The target is an HNH/ENDO VII superfamily nuclease from Pseudomonas.

Target sequence: MTESPYITHREILLNGMYGTAYCLQQFVLHQLDPYRYAFDIDNHSGGLDGRHIQIYKDMKQWYWDNGQASAGFKEVAEIIQSRRVQQAQSNLEQLRCLREMRPEDYPHEPGENQLEAYRNDVELHEWHHREHVAKGDLDE

Starting binder, the first template: MSEEEIEIEKKLEKAKRKLHELMEKRKREGSSDELDQQVEKLYNRVMEVLDEWFEYKKRKREK

The predicted pose of the binder on its target:
Amino acid sequence: MTESPYITHREILLNGMYGTAYCLQQFVLHQLDPYRYAFDIDNHSGGLDGRHIQIYKDMKQWYWDNGQASAGFKEVAEIIQSRRVQQAQSNLEQLRCLREMRPEDYPHEPGENQLEAYRNDVELHEWHHREHVAKGDLDE
Amino acid sequence: MSEEEIEIEKKLEKAKRKLHELMEKRKREGSSDELDQQVEKLYNRVMEVLDEWFEYKKRKREK
């Protein structure tokens, strides 16, 4: 008897912190709310390897057969969603704090260009914010 | 500068330096799931310490 992929691949879905795991997470969120969370398997840079593509296919089939009643689906999807929303909100709050401070107050190593360090951190937060918006992570 | 501020800033700089080193390694040697995981963990650590730093500065401002 085959067990639900939302149960058997829970570790990858909840704790993977790499591009192919994030792709699978986005697919789960799309299954949860396709209007909020866009997904296109062909847009993943480099593509999924054989193991991760099989996880995607298994989730696609189980969702086709059982919908959101698939064993483990709601718990996994809601944990992913909650974490994504919280990460997006935390990043945006830090970005707001960075923009409100004086750049010359930004901590830096001796000999490091302080303004460049500040600017790099702001740009990293801005990049993450844009990614969160594109993925549907901001709660309305 | 207080000892608390010095400690927080040292933690932040250490985490940022390590993150930068791993990101440069990825740029030179290419991505892998393991390296991406390490980079993401360090990014999350930087986020945690930066929160701590902002909270400290907020406490100082409210005095």

All structures and effects on binding described here come from computation, not measurement.

## Met47Gln

Met47, on the binder's second helix, lies against target Asn91, Gln94 and His125, and its backbone hydrogen-bonds to Gln94. Relative to the template, Met47Gln is computed to be strongly negative for binding. No reliable bound arrangement emerges, perhaps because an amide is costlier to bury than methionine's nonpolar side chain.

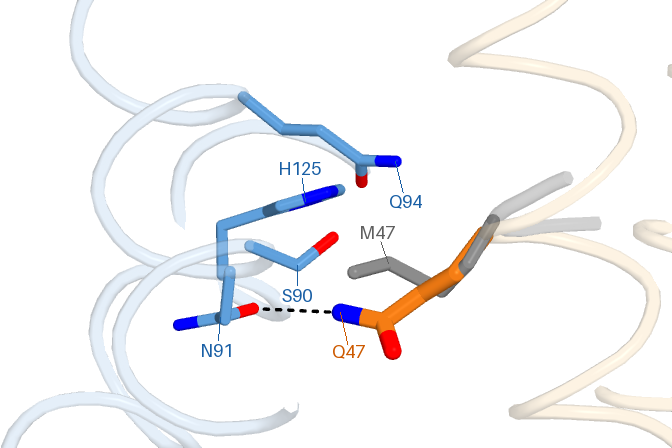
Met47Gln, with the old side chain in gray, the new one in orange, and target Ser90, Asn91, Gln94 and His125 in blue. Throughout, dashed lines are the polar contacts of just the one model drawn; a bond that most other predictions lack is treated as absent in the text.

## Leu50Val

One turn along, binder Leu50 rests on target Gln94. With Leu50Val in place, predicted binding falls sharply, and the binder's placement becomes uncertain. Valine is shorter and less suited to a helix, and either property could contribute.

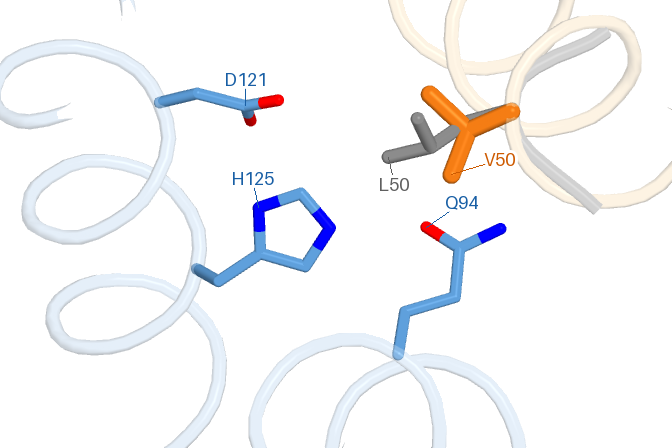
Leu50Val, laid onto the template's pose, with target Gln94, Asp121 and His125.

## Tyr43Ser

Binder Tyr43 hydrogen-bonds to target Asn91 and leans on Leu124 and His128. As a result of Tyr43Ser, modelled affinity decreases greatly. The complex is no longer well defined; serine keeps a hydroxyl but presumably cannot reach the surface that the ring covers.

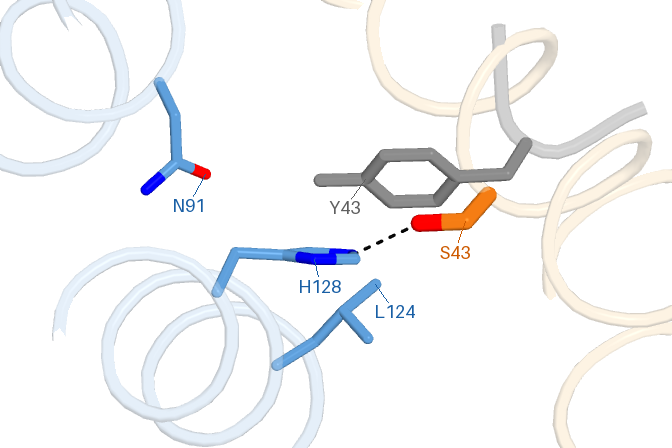
Tyr43Ser with target Asn91, Leu124 and His128.

## Asp36Ala

Asp36, early in the binder's second helix, touches Tyr18 in a target loop. The Asp36Ala variant is expected to bind far less avidly than the template. It has no dependable modelled position, which suggests that the loop contact, or aspartate's polarity, helps seat this end of the helix.

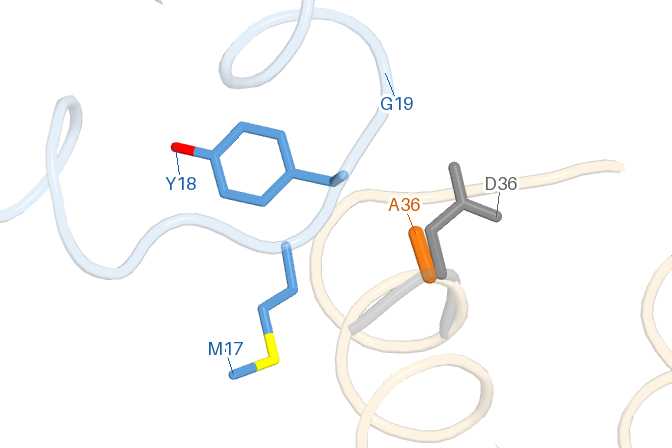
Asp36Ala, laid onto the template's pose, with target Met17, Tyr18 and Gly19.

## Leu50Tyr

Leu50Tyr puts an aromatic ring in place of the binder leucine that meets target Gln94. This variant is predicted to bind much worse, and no convincing complex emerges. Since both the smaller valine and the larger tyrosine fare badly, the site may require something close to leucine's shape.

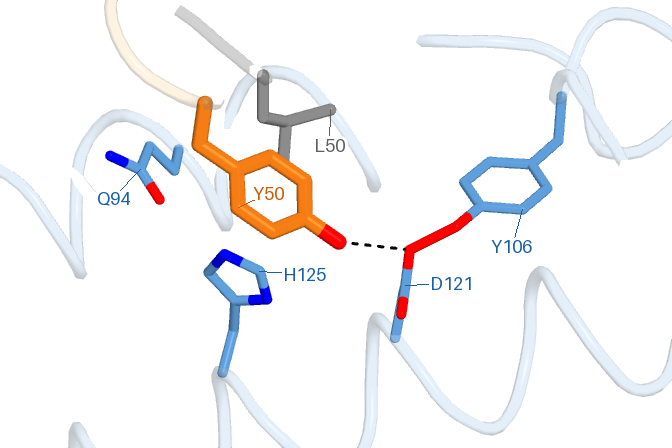
Leu50Tyr with target Gln94, Tyr106, Asp121 and His125.

## Glu40His and Asn44Ile

Binder Glu40 contacts target Met17 and Tyr22, hydrogen-bonding to the latter, while binder Asn44 only grazes Met17. Together, Glu40His and Asn44Ile are computed to be strongly negative for binding. The bound geometry is uncertain. Loss of the carboxylate that pairs with Tyr22 is a plausible cause, but neither substitution is tested alone.

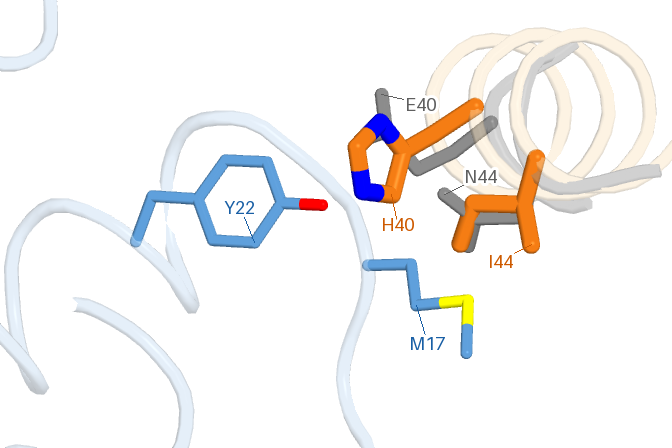
Glu40His and Asn44Ile, laid onto the template's pose, with target Met17 and Tyr22.

## Asn44Phe

This substitution changes only binder Asn44, with its glancing contact to target Met17. With Asn44Phe in place, predicted binding rises greatly. The ring settles against target Met17 and Gln87, and binder Gln37 gains a hydrogen bond to the backbone of target Asn15. Aromatic rings pair well with methionine, and this one probably covers surface that asparagine leaves exposed. The variant becomes the template.

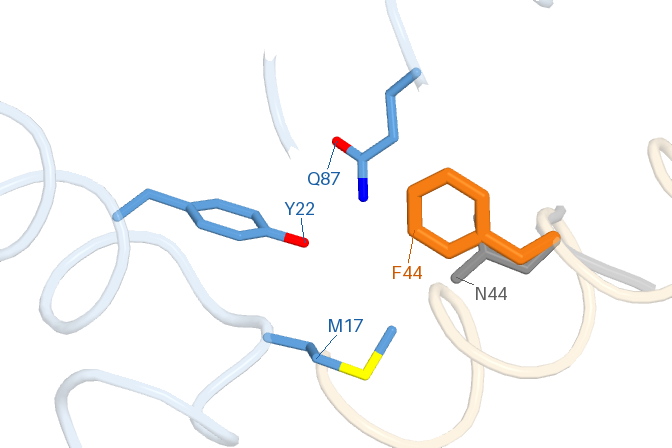
Asn44Phe with target Met17, Tyr22 and Gln87.

## Gln37Leu and Leu50Tyr

Binder Gln37 lies against target Gly16 and Met17 and hydrogen-bonds to the backbone of Asn15 and Met17; binder Leu50 touches target Gln94. As a result of Gln37Leu and Leu50Tyr, computed affinity decreases steeply, leaving no trustworthy arrangement. Leucine cannot make glutamine's side-chain hydrogen bonds, but Leu50Tyr alone is damaging in the earlier template, so the cost of Gln37Leu is unknown.

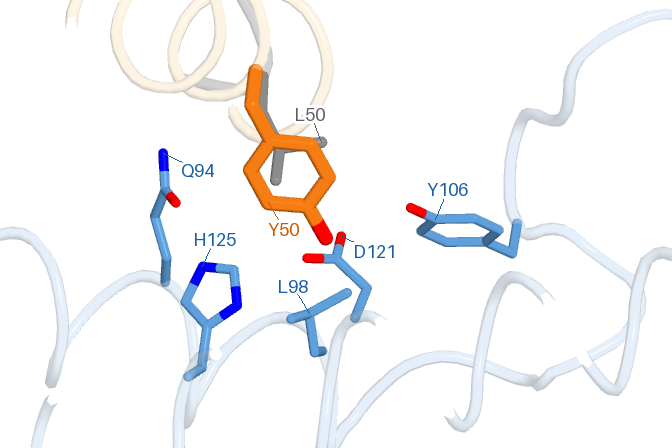
Leu50Tyr, laid onto the template's pose, with target Gln94, Leu98, Tyr106, Asp121 and His125.

## Val46Phe

Binder Val46 makes no lasting contact with the target. The Val46Phe variant is predicted to bind more avidly than the template. The ring reaches target His125, plausibly filling space that valine cannot. Among other shifts, binder Lys16 trades a hydrogen bond to target Tyr106 for a salt bridge with Asp121, binder Trp53 meets Tyr106, and binder Tyr43 loses a hydrogen bond to target His128. Phe46 is carried forward.

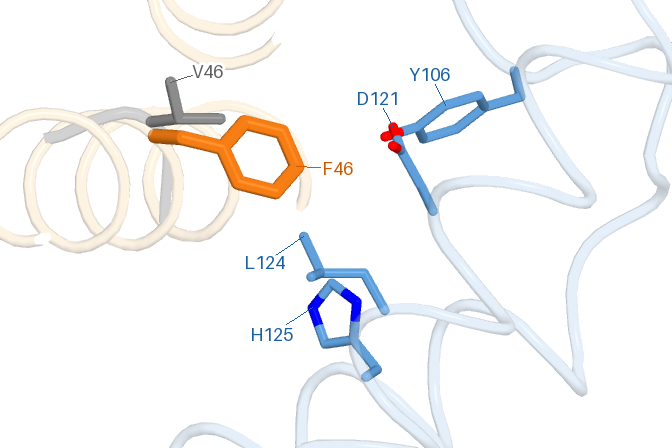
Val46Phe with target Tyr106, Asp121, Leu124 and His125.

## Phe46Ala

Phe46Ala trims the binder side chain resting on target His125 to a methyl group. The variant is expected to bind worse. Alanine makes no persistent contact, and the binder also loses the Lys16 salt bridge to target Asp121 and the Trp53 contact with target Tyr106. This reversal supports the inference that the ring's reach matters, and the template keeps Phe46.

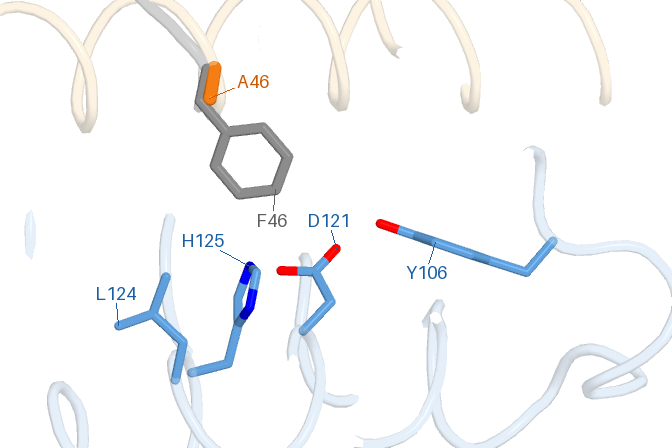
Phe46Ala with target Tyr106, Asp121, Leu124 and His125.

## Glu40Asp and Phe54Tyr

Glu40Asp shortens the binder acid that touches target Met17 and hydrogen-bonds to Tyr22. Phe54Tyr adds a hydroxyl to the binder ring lying on target Cys97, Leu98 and Met101. The pair is computed to be strongly negative for binding, with no well-defined complex. Aspartate may fall short of Tyr22, or the hydroxyl may sit poorly on a nonpolar patch; the effects cannot be separated.

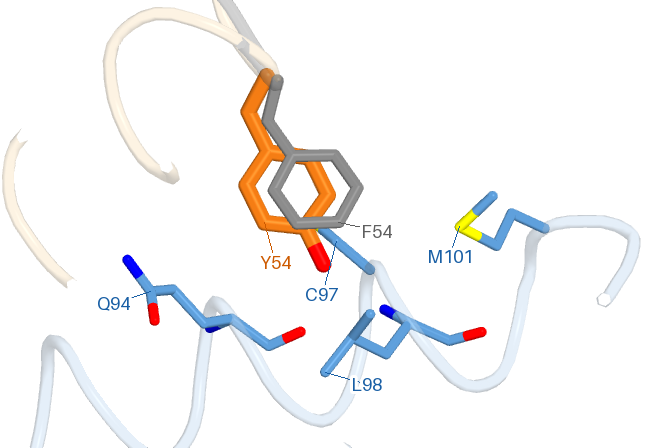
Phe54Tyr, laid onto the template's pose, with target Gln94, Cys97, Leu98 and Met101.

## Glu9Ala and Tyr43Met

Glu9, on the binder's first helix, touches target Pro107, and binder Tyr43 covers target Leu124 and His128. With Glu9Ala and Tyr43Met in place, predicted binding falls sharply. Met43 keeps both neighbours, but Ala9 only brushes target Pro107 and Glu109. Binder Lys16 loses its salt bridge, binder Gln37 loses its bond to target Asn15, and binder Glu13 nears the like charge of target Glu112. These scattered changes suggest poorer seating overall, attributable to either substitution or both.

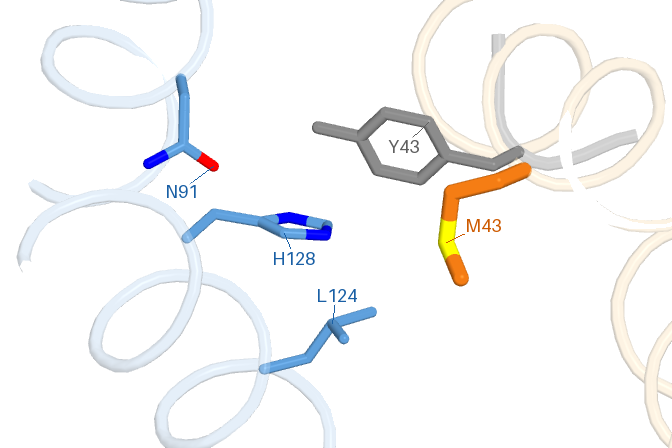
Tyr43Met with target Asn91, Leu124 and His128.

## Lys16Arg and His20Tyr

Binder Lys16 forms a salt bridge with target Asp121, which binder His20 scarcely reaches. As a result of Lys16Arg and His20Tyr, modelled affinity increases. Arg16 pairs with both Glu112 and Asp121 of the target and hydrogen-bonds to the backbone of Pro107. Tyr20 lies on target Asn120, hydrogen-bonding to its backbone and to Asp121, and binder Phe46 also gains contact with Asp121. Arginine's broad charged group and tyrosine's longer reach both seem suited to this acidic region, though neither can be credited alone. Both enter the template.

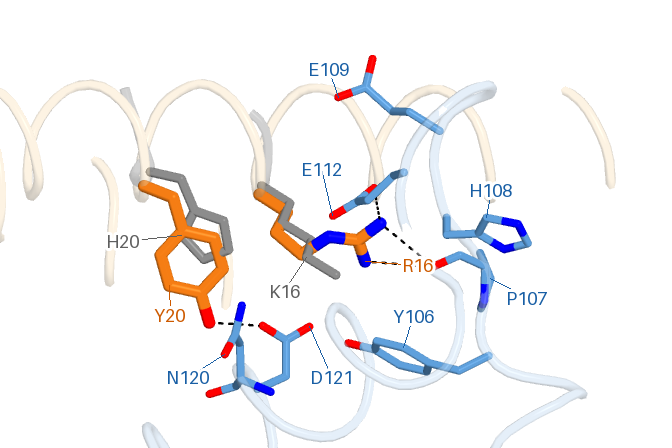
Lys16Arg and His20Tyr with target residues including Pro107, Glu112, Asn120 and Asp121.

## Met47Leu

Binder Met47 still sits among target Asn91, Gln94 and His125. The Met47Leu variant is predicted to bind about as well as the template. Leucine retains the backbone hydrogen bond to Gln94 but not the packing, and binder Phe46 loses touch with His125. The contacts do not explain this tolerance, although the contrast with glutamine suggests that nonpolar character matters. Met47 stays.

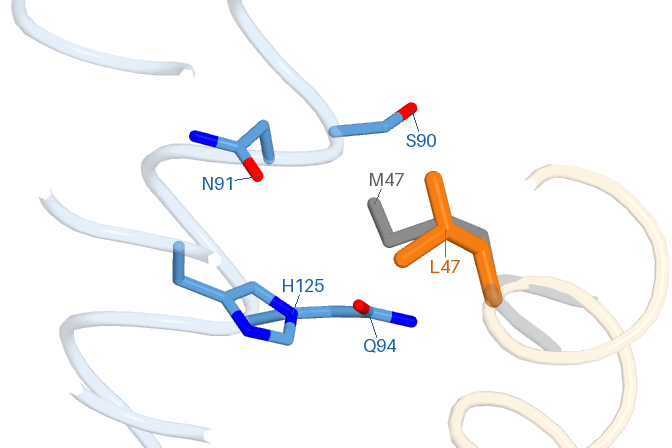
Met47Leu with target Ser90, Asn91, Gln94 and His125.

## Tyr43Trp

Tyr43Trp enlarges the binder ring over target Leu124 and His128. The variant is expected to bind about equally well. Tryptophan adds contact with target His125 and a hydrogen bond to His128, while binder Met23 reaches target Leu124 and binder Met47 reaches target Ser90. However, binder Phe46 loses its contacts with target Asp121, Leu124 and His125. The two rings may compete for one surface, so that gains and losses cancel. The template keeps Tyr43.

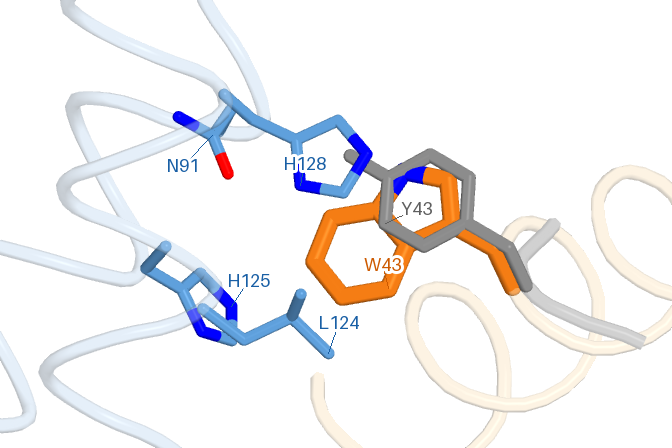
Tyr43Trp with target Asn91, Leu124, His125 and His128.

## Lys41Ile

Binder Lys41 lies alongside target Met17. Compared with the template, Lys41Ile is computed to be neutral for binding. Isoleucine makes the same contact, suggesting that lysine contributes its hydrocarbon stem more than its charge. The substitution is not retained.

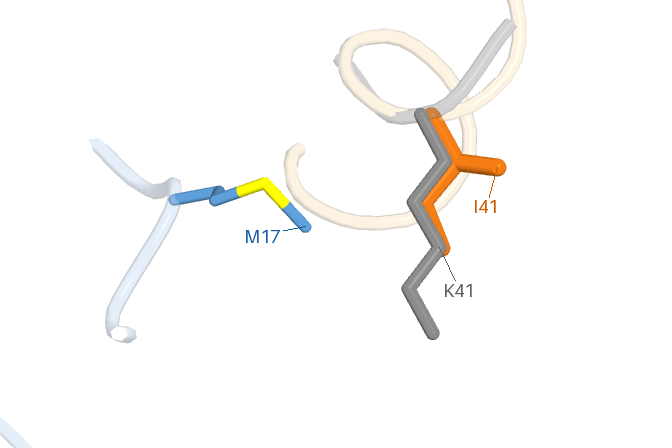
Lys41Ile with target Met17.

## What the predictions favor

The best design combines Lys16Arg, His20Tyr, Asn44Phe and Val46Phe, and is predicted to bind far better than the starting binder.

Final sequence: MSEEEIEIEKKLEKARRKLYELMEKRKREGSSDELDQQVEKLYFRFMEVLDEWFEYKKRKREK

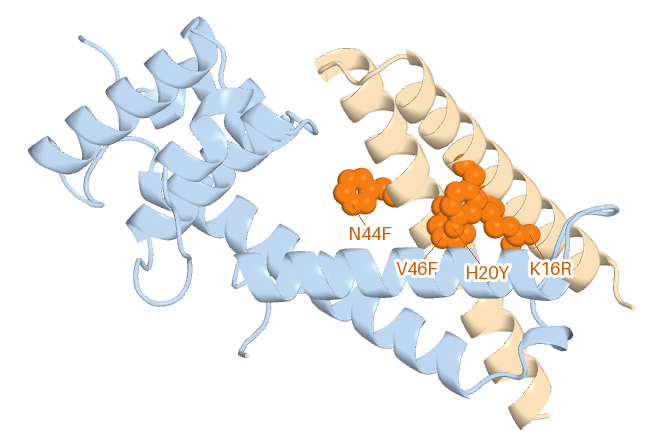
The final complex, with the target pale blue, the binder pale orange, and the side chains of Arg16, Tyr20, Phe44 and Phe46 as orange spheres.

On the binder's second helix, the predictions favor a largely nonpolar face: Phe44 against target Met17 and Gln87, Phe46 against target His125, and tyrosine or tryptophan at 43 over target Leu124 and His128. Binder position 47 accepts methionine or leucine, 50 prefers leucine, and 41 takes lysine or isoleucine. The best design also keeps Trp53 and Phe54 around target Met101.

Polar residues flank this face. Binder Asp36, Gln37 and Glu40 engage the target stretch from Asn15 to Tyr22. On the first helix, the predictions favor Arg16 and Tyr20 together, supplying positive charge and hydrogen-bond donors to target Glu112, Asn120 and Asp121.

The predictions argue against alanine at binder position 36, serine at 43, small side chains at 46, glutamine at 47, and valine or tyrosine at 50. Substitutions at binder positions 9, 37, 40 and 54 also call for caution, although the evidence against them comes only from paired changes.